Binder designs against a LAGLIDADG homing endonuclease domain

The target is a homing endonuclease LAGLIDADG domain-containing protein from a Gemmatimonadota bacterium.

Target sequence: MPRRAPDRLAAAEATLRTCFAMSGYIRRRSATRLTTDGSTRYHKGDEVRLVVRTRAELARIRQLLALFGLRPGQPFRQVNRLVQPVYGREAVGWFKEAA

Starting minibinder sequence: NYKEEFLKIKKFNDFLDLAEEVNGKMSQKDVLKYIIIFFKKYKKKVKLEDYYDILKMLREYKYSKKIIKEFYLFARKQRGEKYFSEDVLETFLQ

A model of the two together, with the target as the first chain:
């Protein structure tokens, strides 16, 4: 018998939260924005970064992010690692929640 | 005046915000010039991650591959081949 959808979703959540806890981070942006011509500007906020080692791991976490409606950005490579940005204030809150 | 703002900024994240804001409002070559000035001026404070964030921004805003490679070579000169291999460059040229 296949597992119930809630069990699969709980496993997916645990996988994402473990990935973040083990090697992820939040790339902080300035809380204070520069003003041009004295106006208040909207800018990108903080961003979650997930770190994996292989493209297979990257593909898996991108699929899991979709299950929770989290928005992955375009990944990039660092020394022997792949970085997956996850955009938005919702993602920052989601990963900061205690498991 | 963007030039004065670029030269007054002391913190990388404020610098990055301005660089993103001026997209389409300044030539890419001018933005790269101020990026290099900032990284040279604040060499002791900038972190390895900040170089990657510039490359990410240049890719996101569709900077020419020539400009992206120019910054990559600068970053490689500053931090070494260990941190800026060709595999790193390739992910930012996509």

Every structure and binding outcome here comes from prediction, and none from measurement.

The first design changes the starting binder's aspartate 17 to glutamate, lysine 43 to proline and glutamate 60 to aspartate, and is classed as enhancing predicted affinity. In helix 2, Glu17 keeps the salt bridge to target Arg29 and trades the one to Arg33 for a hydrogen bond to the Ser30 backbone, while binder Glu5 and Glu21 pick up Arg33. Asp60 gives up a salt bridge to target Lys44, and loop position 43 makes no steady contact either way. No single replacement can take the credit, and all three pass into the current lead.

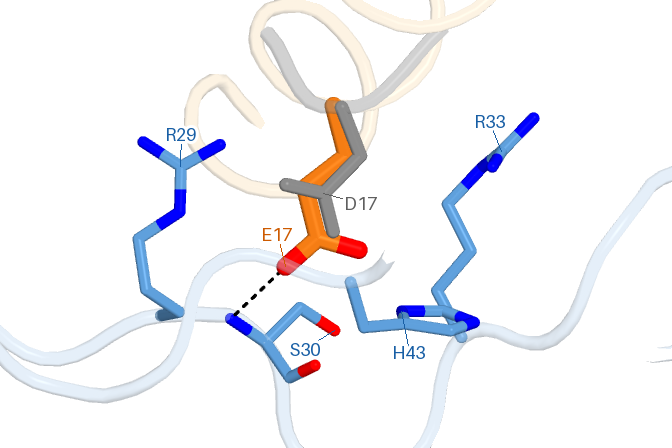
Aspartate 17 to glutamate, with the old side chain gray, the new one orange, and target Arg29, Ser30, Arg33 and His43 blue. The close-ups each come from a single predicted structure, whose polar contacts are dashed; the discussion ignores those that don't recur across predictions.

It seems that glutamate 21 to tryptophan with arginine 59 to isoleucine is very unfavorable to predicted binding. No reliable pose emerges. In the lead, Glu21 pairs with target Arg33 and Arg41, and Arg59 in helix 4 hydrogen-bonds to the backbone of target Gln74 and Pro75. Hydrophobic side chains can do neither job, so either loss could be responsible.

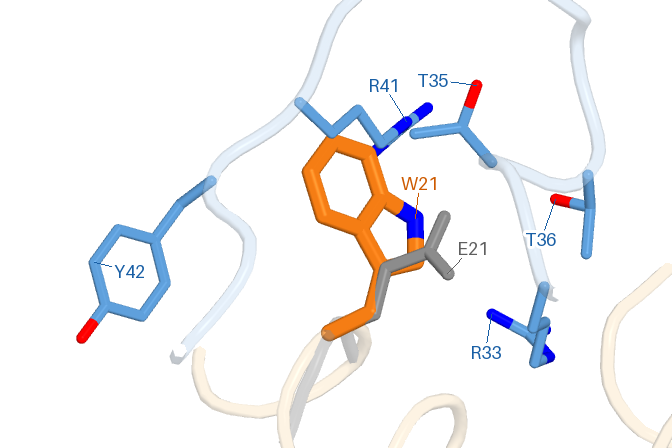
Glutamate 21 to tryptophan, laid onto the lead's pose near target Arg33 and Arg41.

I'd call glutamate 17 to aspartate with valine 88 to glutamine a heavy loser for predicted binding. The model cannot place this binder with confidence. Position 17 keeps its charge, whereas Val88 in helix 6, which rested against target Gln78, becomes longer and polar. I suspect the glutamine, though it is not tested alone.

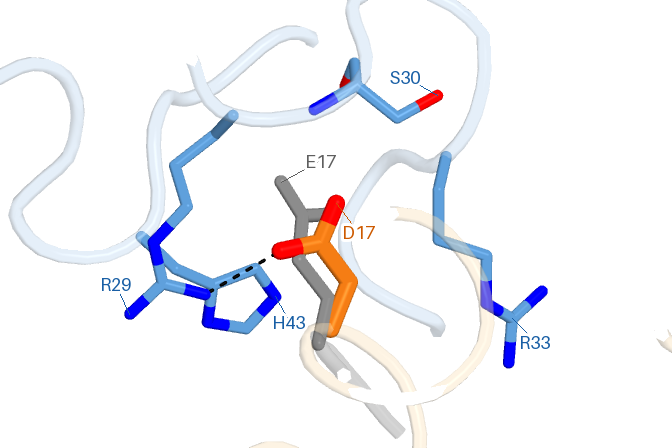
Glutamate 17 to aspartate beside target Arg29, Ser30 and Arg33.

Following tyrosine 2 to methionine, isoleucine 9 to tyrosine and glutamate 21 to lysine, predicted affinity falls far below the lead's. The docking becomes uncertain. Binder positions 2 and 9 had no steady target contact, but Lys21 would put a positive charge against target Arg33 and Arg41. Repulsion is a plausible cause, although the other replacements might disturb the binder's fold.

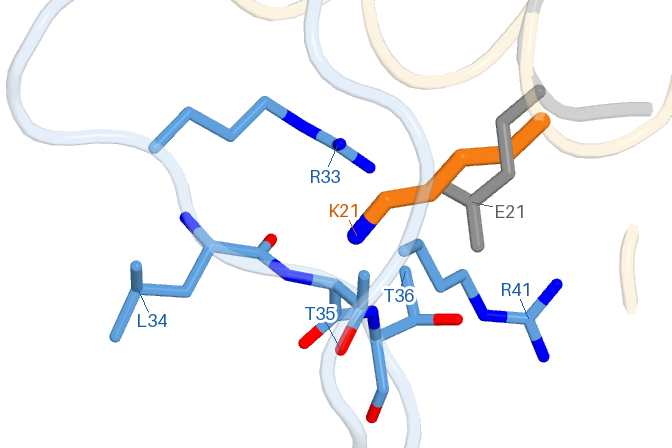
Glutamate 21 to lysine, overlaid on the lead's pose near target Arg33 and Arg41.

Pairing glutamate 17 to aspartate with glutamate 20 to tyrosine is classed as reducing predicted affinity. Asp17 still pairs with target Arg29 but loses its contacts with Ser30 and Arg33. Tyr20 only grazes Arg29, where the glutamate made a salt bridge. That lost charge pair probably contributes, and the lead stands.

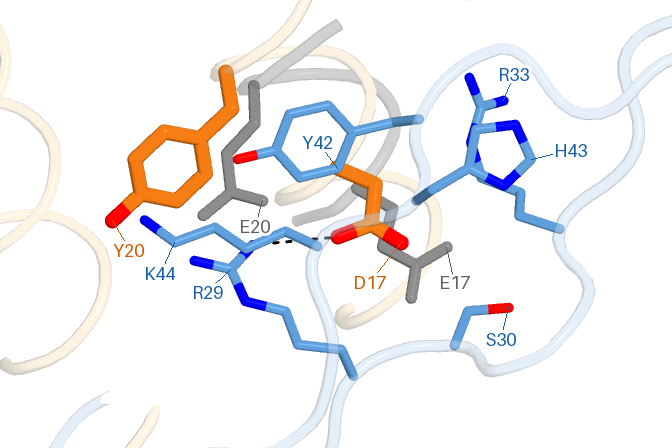
Glutamate 17 to aspartate and glutamate 20 to tyrosine around target Arg29, Ser30 and Lys44.

Arginine 59 to lysine, on its own, seems strongly unfavorable to predicted binding. It leaves no dependable pose even though the charge is preserved. I infer that the broad guanidinium group matters, since it can donate hydrogen bonds to the backbone of target Gln74 and Pro75 in a geometry that lysine's amine cannot easily match.

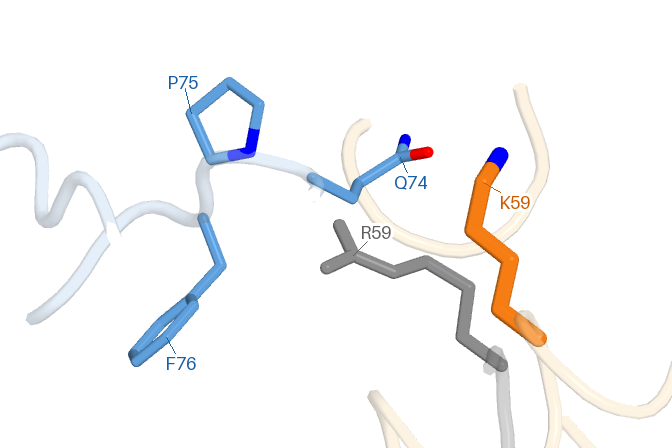
Arginine 59 to lysine beside target Gln74, Pro75 and Phe76.

I'd call tyrosine 52 to methionine a loser by a wide margin in predicted binding. This replacement alone leaves the binder without a convincing placement. Tyr52, in helix 4, lies against target Gln78, and a flat, rigid ring may support that contact, or the binder's own packing, better than a flexible chain.

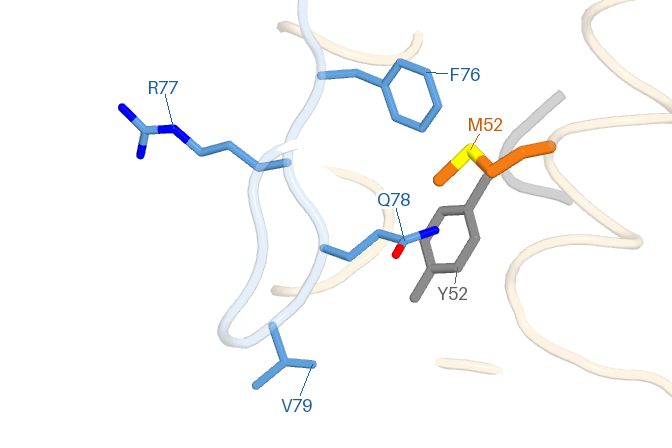
Tyrosine 52 to methionine near target Arg77, Gln78 and Val79.

With glutamate 20 to aspartate, lysine 25 to arginine and phenylalanine 92 to glutamate, computed affinity drops sharply. The pose is unresolved, and each replacement is suspect. The shorter Asp20 may struggle to reach target Arg29, Arg25 retains a positive charge near target Arg41, and Glu92 puts an acid where a ring packed against target Phe76.

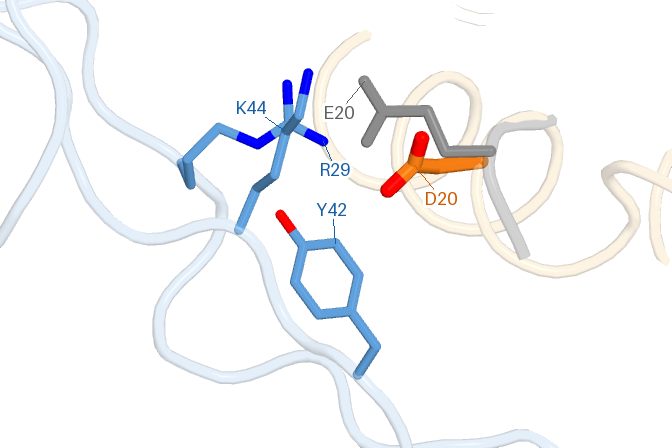
Glutamate 20 to aspartate, set on the lead's pose near target Arg29 and Lys44.

Leucine 18 to glutamate plus glutamate 21 to aspartate is classed as greatly reducing predicted affinity. No trustworthy complex results. More acid might seem to suit this basic patch, but the design removes Leu18's packing against target Arg33 and shortens the side chain bridging Arg33 and Arg41. Reach and packing may count as much as charge.

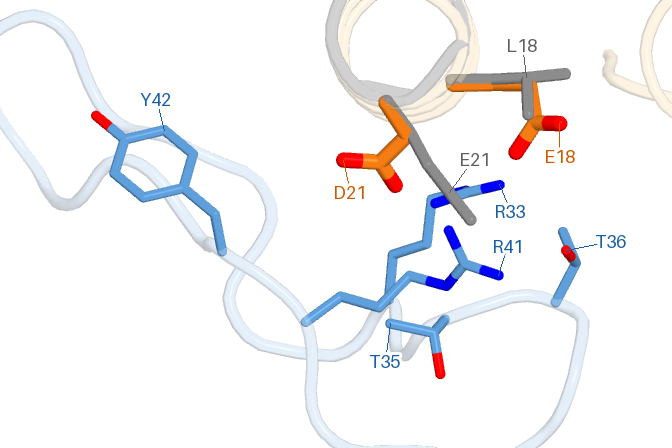
Leucine 18 to glutamate and glutamate 21 to aspartate, placed on the lead's pose near target Arg33 and Arg41.

It seems that aspartate 14 to glycine, tyrosine 52 to histidine and lysine 56 to tyrosine together do great harm to predicted binding. The binder finds no clear position. In the lead, Lys56 pairs with target Glu47, hydrogen-bonds to Tyr87 and lies along Phe76 and Pro85. Tyrosine cannot supply that charge, but the design also removes Asp14's hydrogen bond to target Ser30 and shrinks the ring at 52, so the blame cannot be assigned.

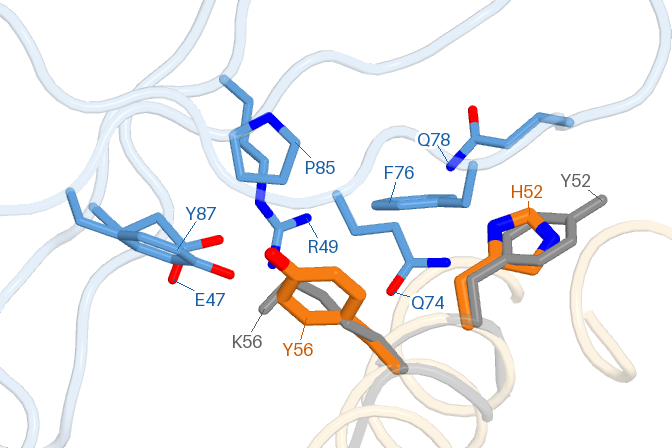
Lysine 56 to tyrosine and tyrosine 52 to histidine, laid onto the lead's pose near target Glu47, Phe76 and Gln78.

I'd call glutamate 5 to glutamine, aspartate 14 to glutamine and arginine 59 to glycine a badly losing combination for predicted binding. The model settles on no firm arrangement. The glutamines neutralize acids that engaged target Arg33 and Ser30, and glycine removes the side chain holding the Gln74 and Pro75 backbone. Given the lysine result, losing Arg59 may be enough.

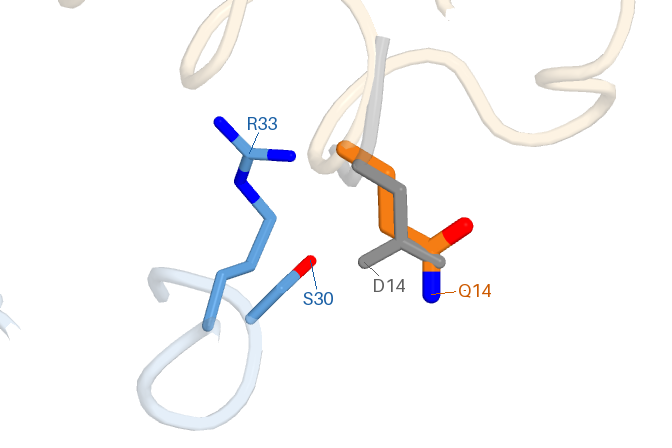
Aspartate 14 to glutamine beside target Ser30 and Arg33.

After glutamate 17 to aspartate, glutamate 49 to aspartate and lysine 56 to arginine, predicted affinity decreases relative to the lead. Asp17 still engages target Arg29 and Ser30, and Asp49 gains bonds to target Tyr25, Gln78 and Arg49. Arg56 keeps the salt bridge to target Glu47 but loses the hydrogen bond to Tyr87. The bulkier group may fit poorly beside target Arg49, though the contacts alone do not settle it.

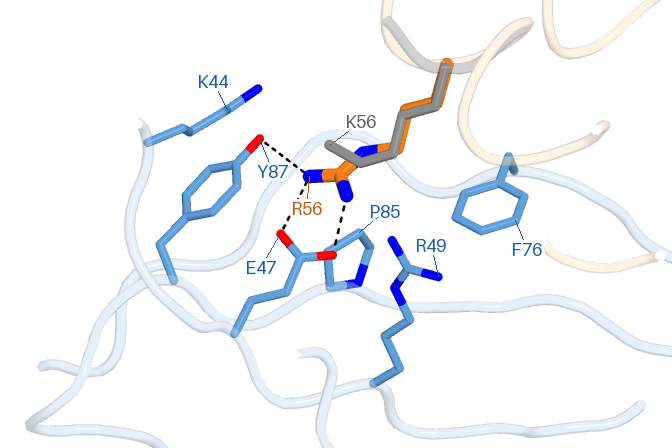
Lysine 56 to arginine among target Glu47, Arg49, Phe76 and Tyr87.

Threonine 91 to serine with glutamine 94 to serine is classed as enhancing predicted affinity. Ser91, in helix 6, keeps the packing on target Phe76 and Arg77 and the hydrogen bond to the Arg77 backbone. The terminal Ser94 only brushes target Gln74, to which the glutamine hydrogen-bonded. Elsewhere, binder Tyr61 gains a hydrogen bond to target Lys44, and binder Lys25 no longer sits close to target Arg41. The benefit may be indirect, and both serines join the current lead.

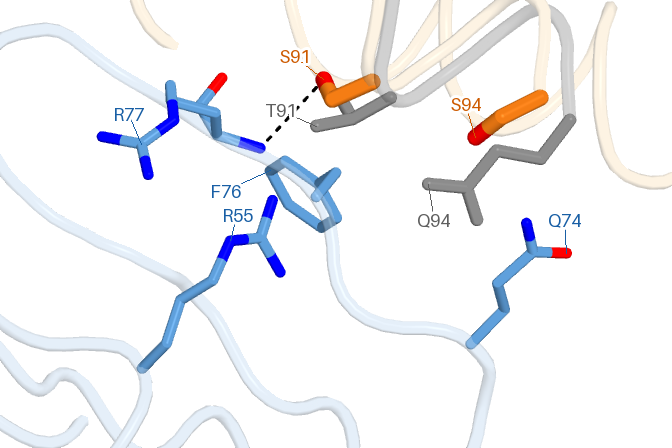
Threonine 91 to serine and glutamine 94 to serine near target Gln74, Phe76 and Arg77.

Leucine 16 to isoleucine, lysine 25 to valine and valine 88 to alanine, placed in this lead, seem highly unfavorable to predicted binding. The complex is no longer well defined. Leu16 only skimmed target Arg27 and Arg29, and Lys25 had no steady contact. Alanine may be too small to pack on target Gln78 as Val88 did, or beta-branched isoleucine may strain helix 2.

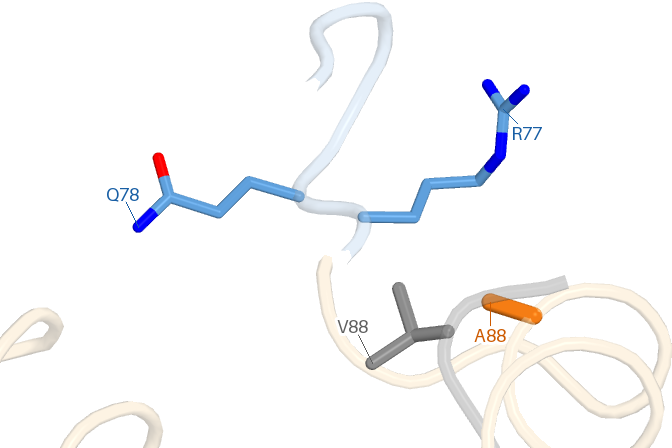
Valine 88 to alanine, overlaid on the lead's pose near target Arg77 and Gln78.

I'd call leucine 18 to glutamate, tyrosine 52 to leucine and lysine 82 to valine another major loser in predicted binding. No credible pose remains. Lys82 made only a glancing contact with target Val79, so I look first to the packing of Leu18 on target Arg33 and Tyr52 on Gln78. As with methionine, a nonaromatic side chain at 52 may not suffice.

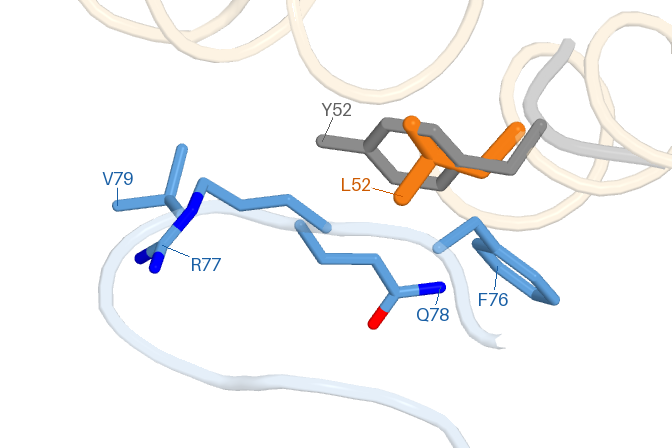
Tyrosine 52 to leucine, set on the lead's pose near target Gln78 and Val79.

Following glutamate 17 to aspartate and arginine 59 to leucine, predicted affinity decreases steeply. Here there is a pose to inspect. Asp17 holds its salt bridge to target Arg29, while Leu59 still touches target Gln74 but cannot hydrogen-bond to the backbone. Binder Leu18 and Glu21 also let go of target Arg33. The lost backbone bonds are my main suspect, consistent with the other replacements at 59.

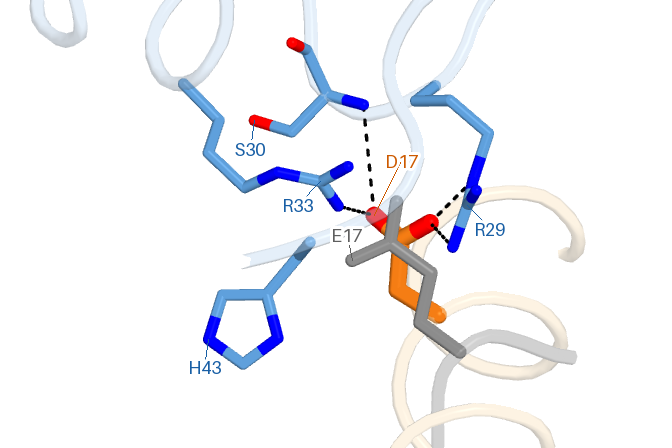
Glutamate 17 to aspartate near target Arg29, Ser30 and His43.

Glutamate 17 to aspartate by itself is classed as enhancing predicted affinity. Asp17 keeps the salt bridge to target Arg29 and packs against His43 instead of Ser30, while binder Glu5 and Glu21 gain salt bridges to target Arg41. The shorter acid may let helix 2 seat better. This restores the starting residue in the current lead. It also points to Leu59 as the trouble in the preceding design, and suggests that the first design gained through its other replacements.

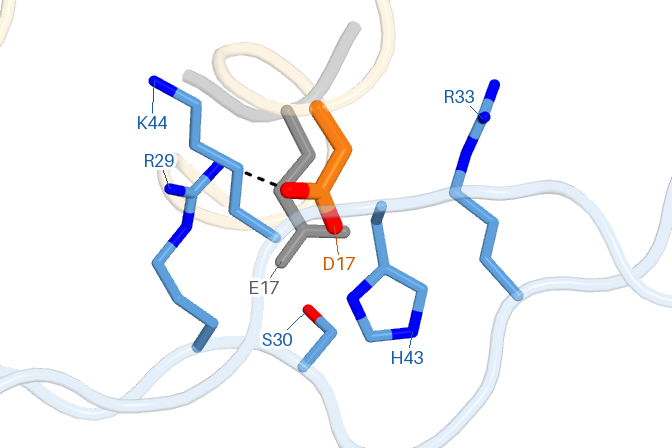
Glutamate 17 to aspartate among target Arg29, Arg33 and His43.

It seems that asparagine 13 to methionine with lysine 56 to asparagine is severely unfavorable to predicted binding. Met13 merely packs on target Arg27, where asparagine hydrogen-bonded to Arg27 and the Arg28 backbone. Asn56 still touches target Phe76 but loses Glu47, Pro85 and Tyr87. Both helices give up polar anchors, and either could explain the drop.

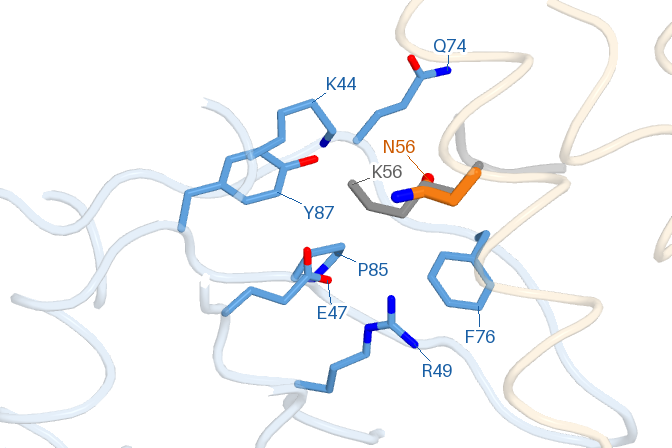
Lysine 56 to asparagine near target Glu47, Phe76, Pro85 and Tyr87.

I'd call glutamate 20 to alanine a loser for predicted binding, though a more moderate one. Alanine makes no steady target contact, so the salt bridge to target Arg29 disappears, and binder Tyr61 stops packing on target Lys44. Together with the tyrosine design, this suggests that Arg29 benefits from an acid at 20 even with Asp17 present.

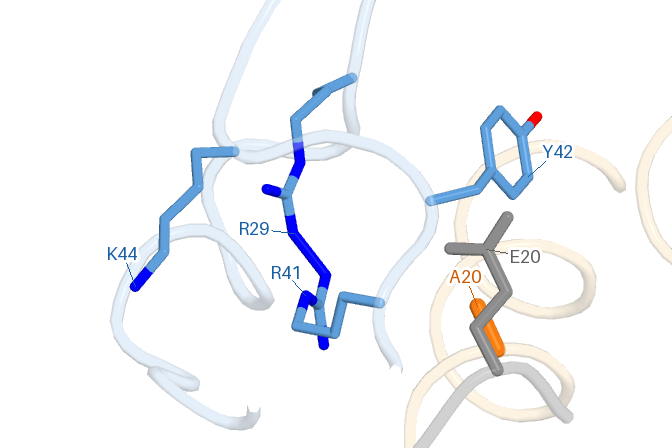
Glutamate 20 to alanine near target Arg29 and Lys44.

The best design overall is therefore the lead with Asp17 restored. It carries lysine 43 to proline, glutamate 60 to aspartate, threonine 91 to serine and glutamine 94 to serine, and is predicted to bind far better than the start, with a confidently modelled interface.

Final sequence: NYKEEFLKIKKFNDFLDLAEEVNGKMSQKDVLKYIIIFFKKYPKKVKLEDYYDILKMLRDYKYSKKIIKEFYLFARKQRGEKYFSEDVLESFLS

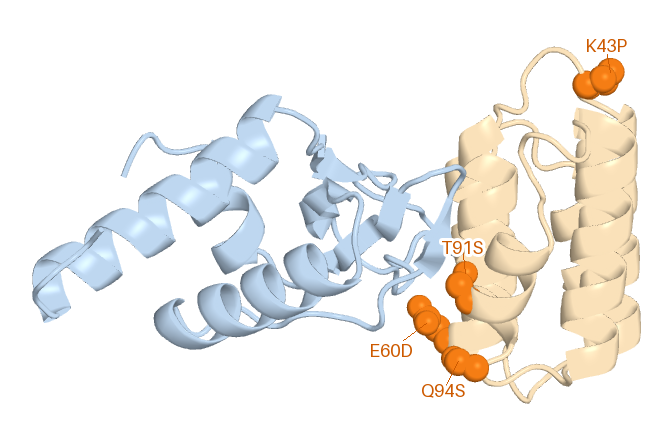
The final complex, with the target pale blue, the binder pale orange and side chains that differ from the start as orange spheres.

Against the target's basic loop around Arg29, Arg33 and Arg41, the predictions favor an acidic binder face. Asp17 and Glu20 pair with Arg29, and Glu5 and Glu21 with Arg33 and Arg41, while Asn13 and Asp14 supply hydrogen bonds alongside. On the neighboring strands, binder Asp53 pairs with target Arg27 and Arg49.

The rest of the site favors particular shapes: Arg59 for the backbone of target Gln74 and Pro75, Lys56 for target Glu47 and Tyr87, Tyr52 and Val88 against target Gln78, and Phe92 with a small hydroxyl side chain at 91 against target Phe76 and Arg77. Single replacements support Asp17, Glu20, Tyr52 and Arg59 directly, while the others rest on contacts and combined changes. The predictions argue against neutralizing or reversing the acids of helix 2, removing the ring at 52, or assuming that another positive side chain can stand in for Arg59 or Lys56.